A nanobody against a bacterial DnaJ domain

A tyrosine near the C terminus was the only aromatic residue in a largely helical site on the target, a bacterial DnaJ domain-containing protein. Variants of a nanobody, the binder, were each compared with the best design so far, called the parent sequence. All structures and effects were computed, so each verdict came from a prediction and none from an experiment. Residues are numbered sequentially along each chain, not by an antibody scheme.

Target: MHTVKLNGKEIKLFRDEVASHQKLAELIRKAERKCLRQLNLEDSATKAEIKARFKDLVKRHHPDLNRGDRRSEDKLREVIQAYNYLKQAGLV

Starting nanobody: QVQLQESGGGLVQAGGSLRLSCAASGSVSISYAAGWYRQAPGKQREFVAISVGEFADYAGSVKGRFTISRDNAKNTVYLQMNSLEPEDTAVYYCNVGSRGRNYWGQGTQVTVSA

Computed backbone of the complex, before any changes:
Amino acid sequence: MHTVKLNGKEIKLFRDEVASHQKLAELIRKAERKCLRQLNLEDSATKAEIKARFKDLVKRHHPDLNRGDRRSEDKLREVIQAYNYLKQAGLV
Amino acid sequence: QVQLQESGGGLVQAGGSLRLSCAASGSVSISYAAGWYRQAPGKQREFVAISVGEFADYAGSVKGRFTISRDNAKNTVYLQMNSLEPEDTAVYYCNVGSRGRNYWGQGTQVTVSA
Repeated sequence: MHTVKLNGKEIKLFRDEVASHQKLAELIRKAERKCLRQLNLEDSATKAEIKARFKDLVKRHHPDLNRGDRRSEDKLREVIQAYNYLKQAGLV
Repeated sequence: QVQLQESGGGLVQAGGSLRLSCAASGSVSISYAAGWYRQAPGKQREFVAISVGEFADYAGSVKGRFTISRDNAKNTVYLQMNSLEPEDTAVYYCNVGSRGRNYWGQGTQVTVSA
């Protein structure tokens, strides 16, 4: 249980437990921007735009169209990893 | 039910190495943010390491000696601890952020003898 009642108040532990919450926020922002750039998107991208771009990039780099192309395989992996991060972060 | 399980702690001589593991289960994913904290007897819990996406950061006292890593297929986060010192003796806790929630493990004891 990471939400704990103390004196009638709920306490969120993740952000409050990090020794430098400014540093954590900086890392989160860097990771989000990197993932959006890996999908060729701006920081203002909506959930719908992220989903649409993901589907397009998966099609472009699909093995059936790029057999034996190691760069396409690496790009596809990168795209999937970026999308999964954004999903876990609640941005899609 | 247990959602984070730490393992790999133990007794080690100074200069030695240990690898801690934190396996997440259920709907908890280590893919967003995962980290390690420690608490020595009589001291406040302190930050050790964090991984956010492809980025990592460390407390100054462990930088260069400890490495955080992840295995997404096993849904597990690791802390490789090298060149251990007696001052590293503590209970080590895994912390995972997933879908707006925080999860903590119960901790694993690391004891470094002189």

The first variant, p.Ser31Leu/p.Gly97Lys, altered the binding loops CDR1 and CDR3 of a design that had no reliable placement on the target. The pair was predicted to be beneficial and became the parent sequence. Leu31 lay against target Asn84, Tyr85 and Gln88, while Lys97 grazed target Leu24. Added nonpolar surface may have helped the binder settle, although neither substitution was tested alone.

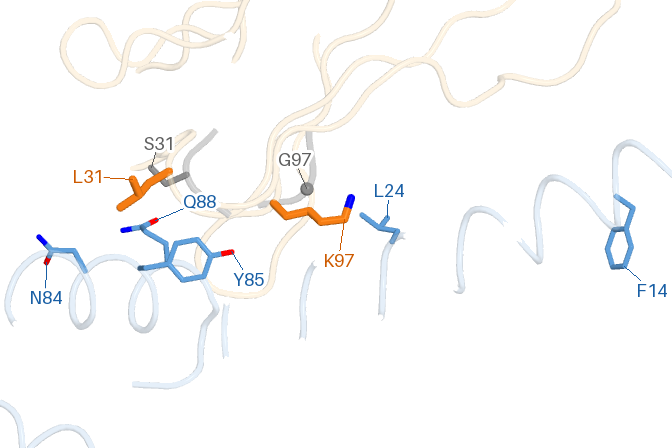
Substitutions p.Ser31Leu/p.Gly97Lys by target Leu24, Asn84, Tyr85 and Gln88, with old side chains gray, new ones orange and target residues blue. The close-ups each come from a single predicted structure, whose polar contacts are dashed; a bond that most other predictions lack is treated as absent in the text.

In CDR2, p.Gly53Tyr replaced a glycine that only brushed target Tyr85. Predicted affinity increased greatly, and the tyrosine was carried forward. It packed against target Ala31, Lys34, Cys35, Gln38, Gln81, Ala82 and Tyr85 and hydrogen-bonded to Gln38. The binder shifted, giving up contacts from its Ser29, Tyr32 and Ser98. The ring probably filled a space between helices, where small target side chains left room.

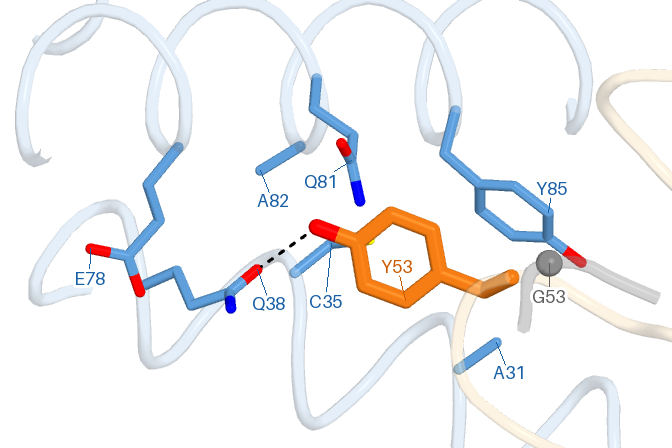
Substitution p.Gly53Tyr among target Ala31, Cys35, Gln38, Ala82 and Tyr85.

Variant p.Tyr32Thr/p.Phe55Trp changed two aromatic residues. Tyr32 had rested on target Ile28, Tyr85, Gln88 and Ala89, with a backbone hydrogen bond to Tyr85, and Phe55 on target Lys30, Ala31 and Lys34. Predicted binding was sharply reduced. Thr32 kept the backbone bond but packed only on Ile28, whereas Trp55 retained the phenylalanine's partners. Loss of the ring at 32 was a plausible cause, though the tryptophan could not be excluded.

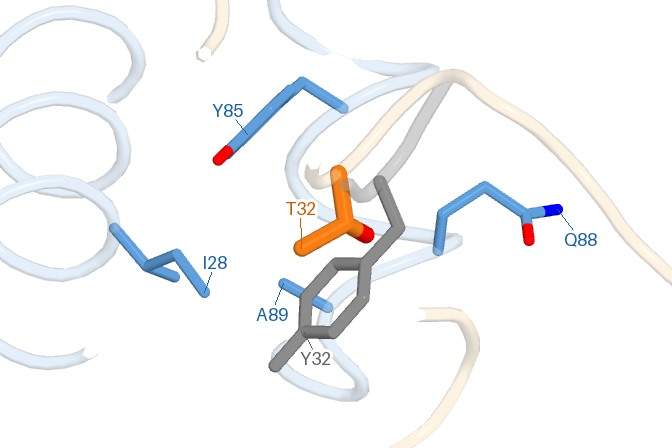
Substitution p.Tyr32Thr beside target Ile28, Tyr85, Gln88 and Ala89.

Substitution p.Tyr53Phe removed the hydroxyl group that bonded to target Gln38. It was predicted to weaken binding. Phe53 lost contact with Gln38 but kept the other packing partners, suggesting that the polar tip added something beyond the ring itself.

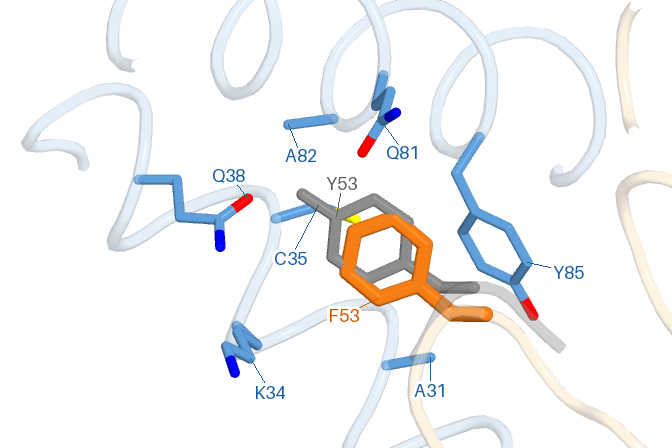
Substitution p.Tyr53Phe near target Cys35, Gln38 and Tyr85.

Conversely, p.Phe55Tyr added a hydroxyl to the ring lying on target Lys30, Ala31 and Lys34. The change was predicted to be neutral, and phenylalanine was retained. Tyr55 packed on Lys30 and Ala31 but not Lys34, and its hydroxyl found no evident partner.

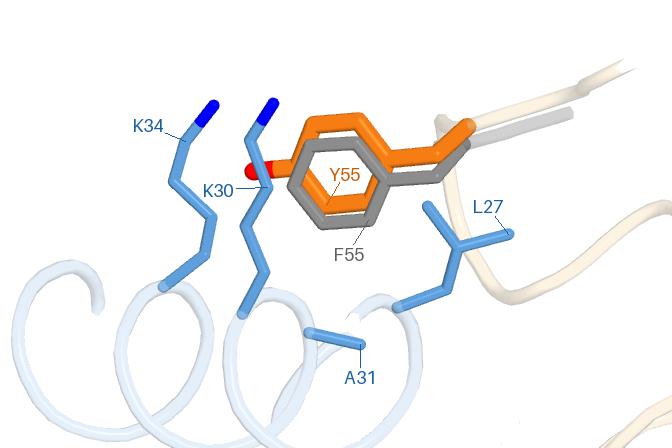
Substitution p.Phe55Tyr beside target Lys30, Ala31 and Lys34.

With p.Tyr53Ala, the side chain spanning target Ala31 to Tyr85 was cut to a methyl group. Predicted affinity decreased steeply. Ala53 touched only Tyr85, and binder Phe55 and Lys97 lost target Lys34 and Leu24, respectively. The contacts given up when Tyr53 arrived reappeared, as though the binder had slid back toward its earlier position.

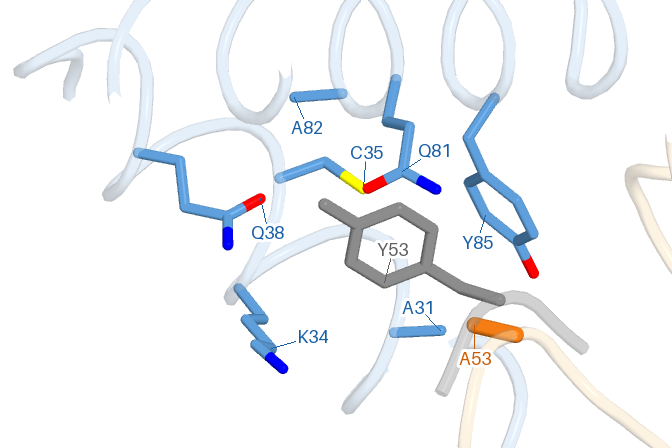
Substitution p.Tyr53Ala among target Ala31, Gln38 and Tyr85.

Variant p.Tyr53Val put a branched hydrophobic residue where the ring had met target Cys35, Gln81 and Ala82. It was predicted to be strongly deleterious. Valine reached only target Ala31 and Tyr85, so hydrophobicity without length appeared insufficient.

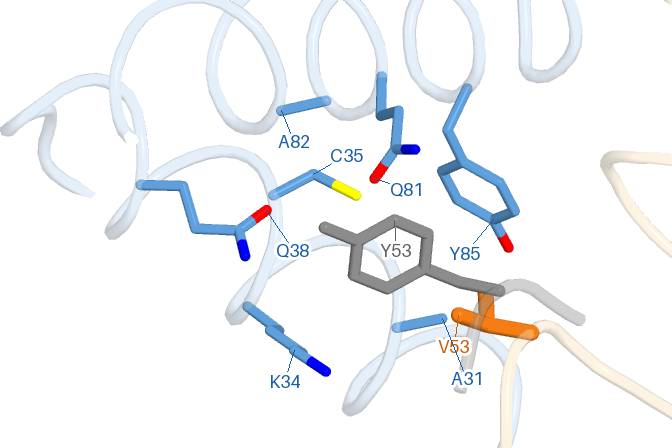
Substitution p.Tyr53Val near target Ala31, Cys35 and Tyr85.

Substitution p.Tyr53Arg exchanged the hydrogen-bonding partner of target Gln38 for a long, charged side chain. Predicted binding was greatly reduced. Arg53 still bonded to Gln38, yet packed only on target Ala31, Cys35 and Tyr85. The bond evidently could not replace the ring, and a positive charge near target Lys34 may have been unfavorable.

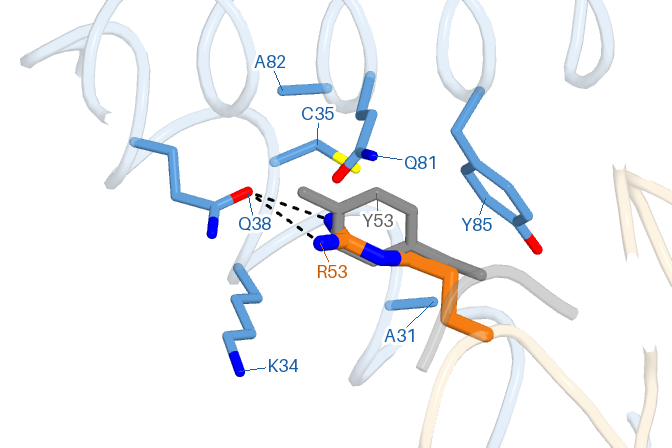
Substitution p.Tyr53Arg near target Lys34, Cys35 and Gln38.

In p.Tyr53His, a smaller, more polar ring took over from the one bridging target Gln38 and Tyr85. This was predicted to weaken binding severely. His53 touched target Ala31, Cys35 and Tyr85 and made no bond to Gln38. Aromatic character alone seemed inadequate without the size and nonpolar surface of tyrosine.

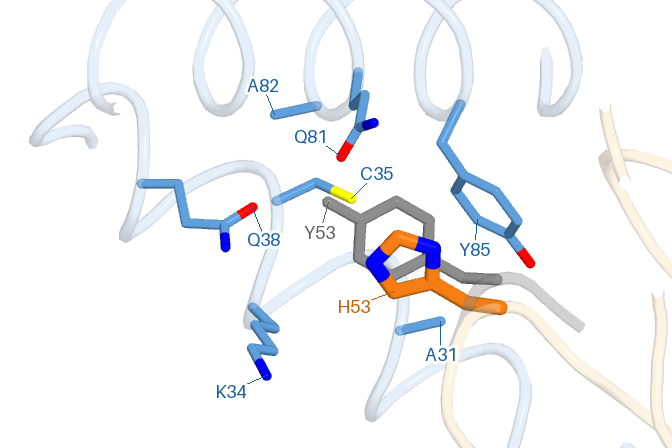
Substitution p.Tyr53His among target Ala31, Cys35, Gln38 and Tyr85.

In CDR3, p.Lys97Ser shortened a side chain that packed on target Leu24. Predicted binding was essentially unchanged, and lysine stayed in the parent sequence. Ser97 made no persistent contact, implying that the touch on Leu24 contributed little.

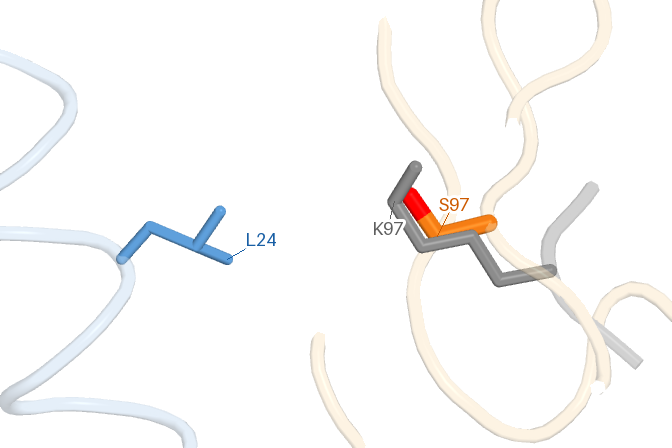
Substitution p.Lys97Ser beside target Leu24.

Variant p.Tyr53Met offered a flexible, nonpolar chain in place of the ring that lay between target Ala31 and Tyr85 and bonded to Gln38. Predicted affinity decreased, though less than with histidine or arginine. Met53 packed on target Ala31, Cys35 and Tyr85, just as they had. Contacts therefore did not explain the difference, but methionine's greater hydrophobicity might have.

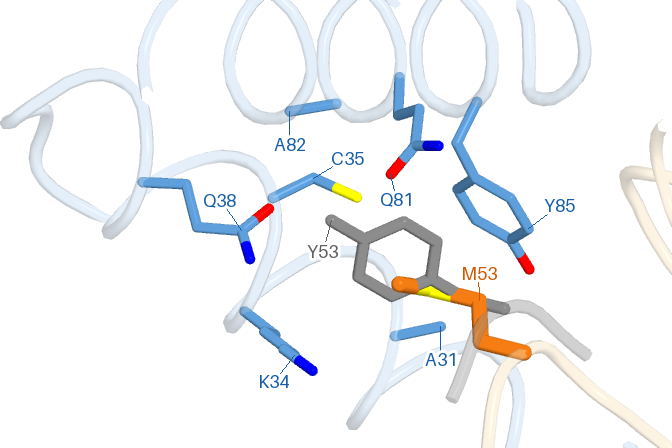
Substitution p.Tyr53Met among target Ala31, Cys35 and Tyr85.

Variant p.Tyr53Thr/p.Phe55Pro removed both CDR2 rings, which had shared target Ala31 and Lys34. The combination was predicted to be highly deleterious, and the binder no longer had a dependable docked position. A short residue at 53 had been costly before, and proline may also have distorted the loop, but the effects could not be separated.

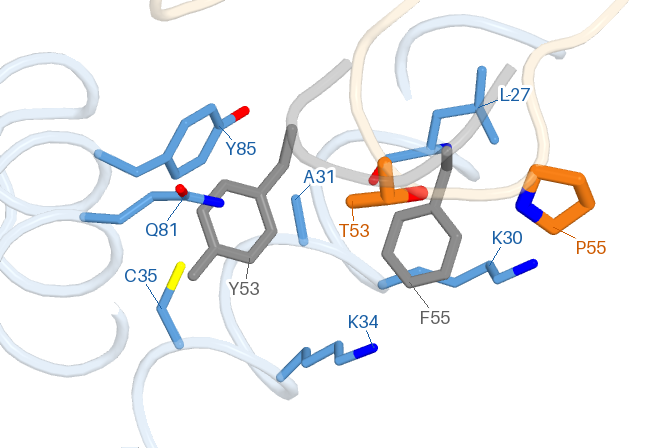
Variant p.Tyr53Thr/p.Phe55Pro laid onto the parent sequence's pose, near target Lys30, Ala31, Lys34 and Tyr85.

Substitution p.Tyr32Asp placed a short acid where the CDR1 ring had covered target Ile28, Tyr85, Gln88 and Ala89. Predicted affinity fell markedly. Asp32 instead touched target Leu6, Asn7 and Gln88, hydrogen-bonding to the latter two, and the backbone bond to Tyr85 was gone. New polar bonds apparently did not repay the loss of packing on a largely nonpolar patch.

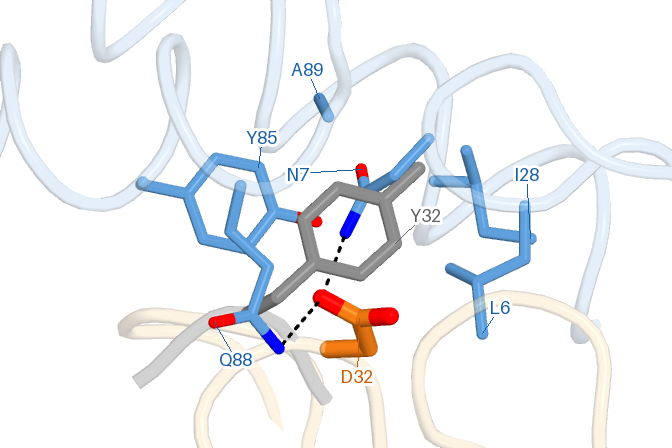
Substitution p.Tyr32Asp near target Asn7, Ile28, Tyr85 and Gln88.

Variant p.Lys97Arg preserved the charge of the residue resting on target Leu24. Its predicted effect was neutral, and it was not adopted. Arg97 only skimmed target Leu24 and Ile28, again suggesting a tolerant, peripheral position.

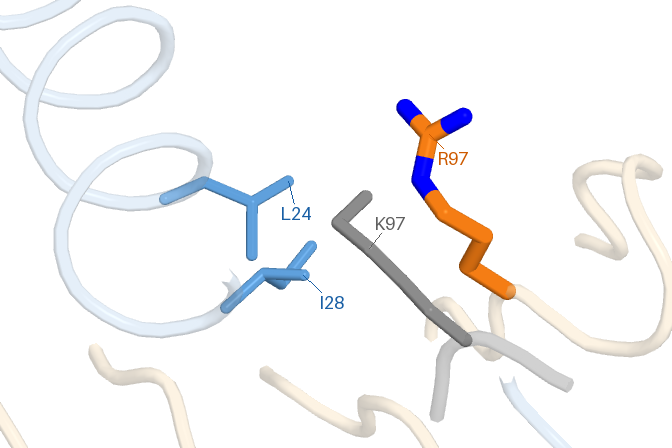
Substitution p.Lys97Arg beside target Leu24 and Ile28.

Variant p.Leu31Ser/p.Tyr53Phe restored serine where leucine had packed on target Asn84, Tyr85 and Gln88, and removed the hydroxyl bonded to target Gln38. Predicted binding was reduced. Ser31 scarcely reached Tyr85, and Phe53 kept target Ala31, Cys35, Gln81 and Tyr85. Because p.Tyr53Phe alone caused a broadly similar decline, the contribution of Leu31 remained uncertain.

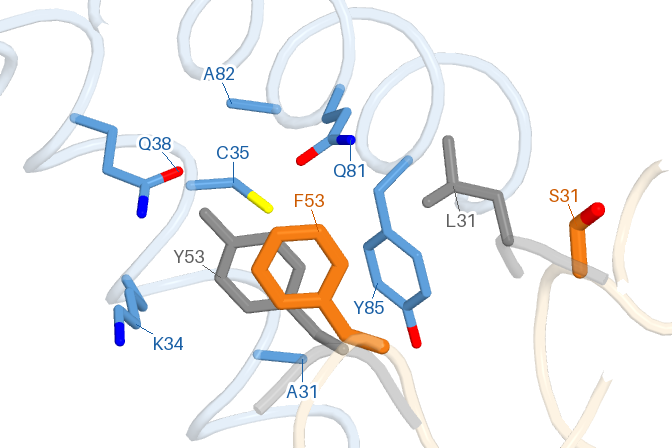
Substitutions p.Leu31Ser/p.Tyr53Phe, with target Cys35, Gln38, Gln81 and Tyr85.

Substitution p.Gly100Thr altered a CDR3 residue that had no lasting contact with the target. It was predicted to strengthen binding and was kept. Thr100 made no stable contact either, but binder Arg99 now packed on target Ala89, Tyr53 bonded to the backbone of target Ala82, and Glu54 bonded to target Gln38 while losing its packing on Lys34. The benefit was presumably indirect, perhaps because replacing glycine restrained the loop.

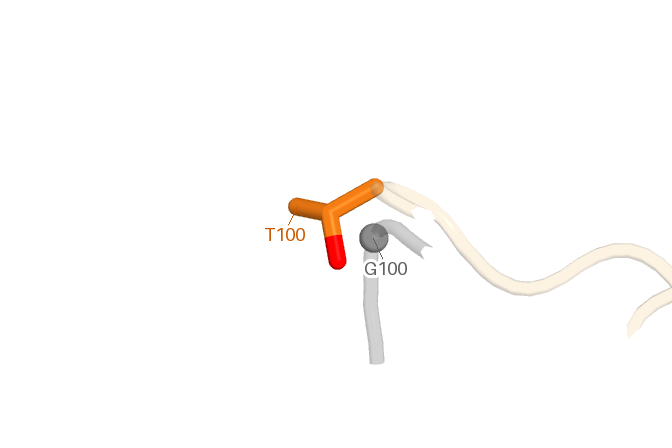
Substitution p.Gly100Thr, with no target residue close enough to be drawn.

The best design thus carried p.Ser31Leu/p.Gly53Tyr/p.Gly97Lys/p.Gly100Thr. Its predicted binding was much improved over the start, and its interface was modelled with confidence.

Final nanobody: QVQLQESGGGLVQAGGSLRLSCAASGSVSILYAAGWYRQAPGKQREFVAISVYEFADYAGSVKGRFTISRDNAKNTVYLQMNSLEPEDTAVYYCNVKSRTRNYWGQGTQVTVSA

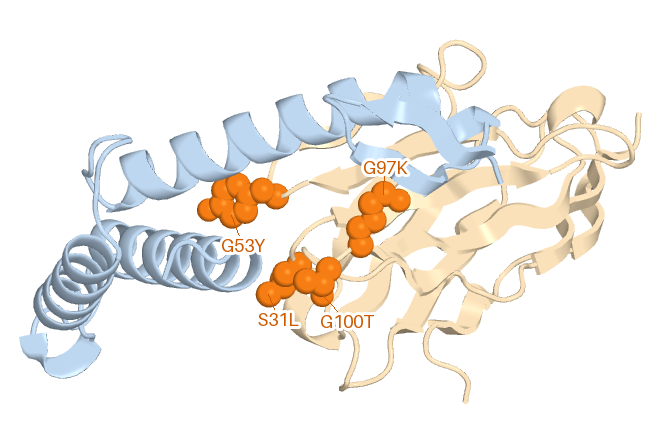
The whole final complex, with the target pale blue, the binder pale orange and side chains that differ from the start as orange spheres.

Overall, the predictions favored an interface built on two binder tyrosines that both met target Tyr85. Position 53 needed a large, uncharged ring against target Ala31, Cys35 and Ala82, with a hydroxyl for Gln38. Position 32 appeared to need a ring over target Ile28 and Ala89. Phenylalanine or tyrosine served at 55, and threonine was preferred to glycine at 100. In the final model, binder Val52 also packed on target Leu27 and Ile28, Glu54 formed a salt bridge with target Lys34, and Arg99 bonded to the backbone of target Ala89, although these positions were never varied. Position 97 accepted lysine, arginine or serine, and the need for leucine at 31 was unresolved. The predictions argued against short or charged residues at 32 and 53, histidine at 53, and trading broad ring packing for hydrogen bonds alone.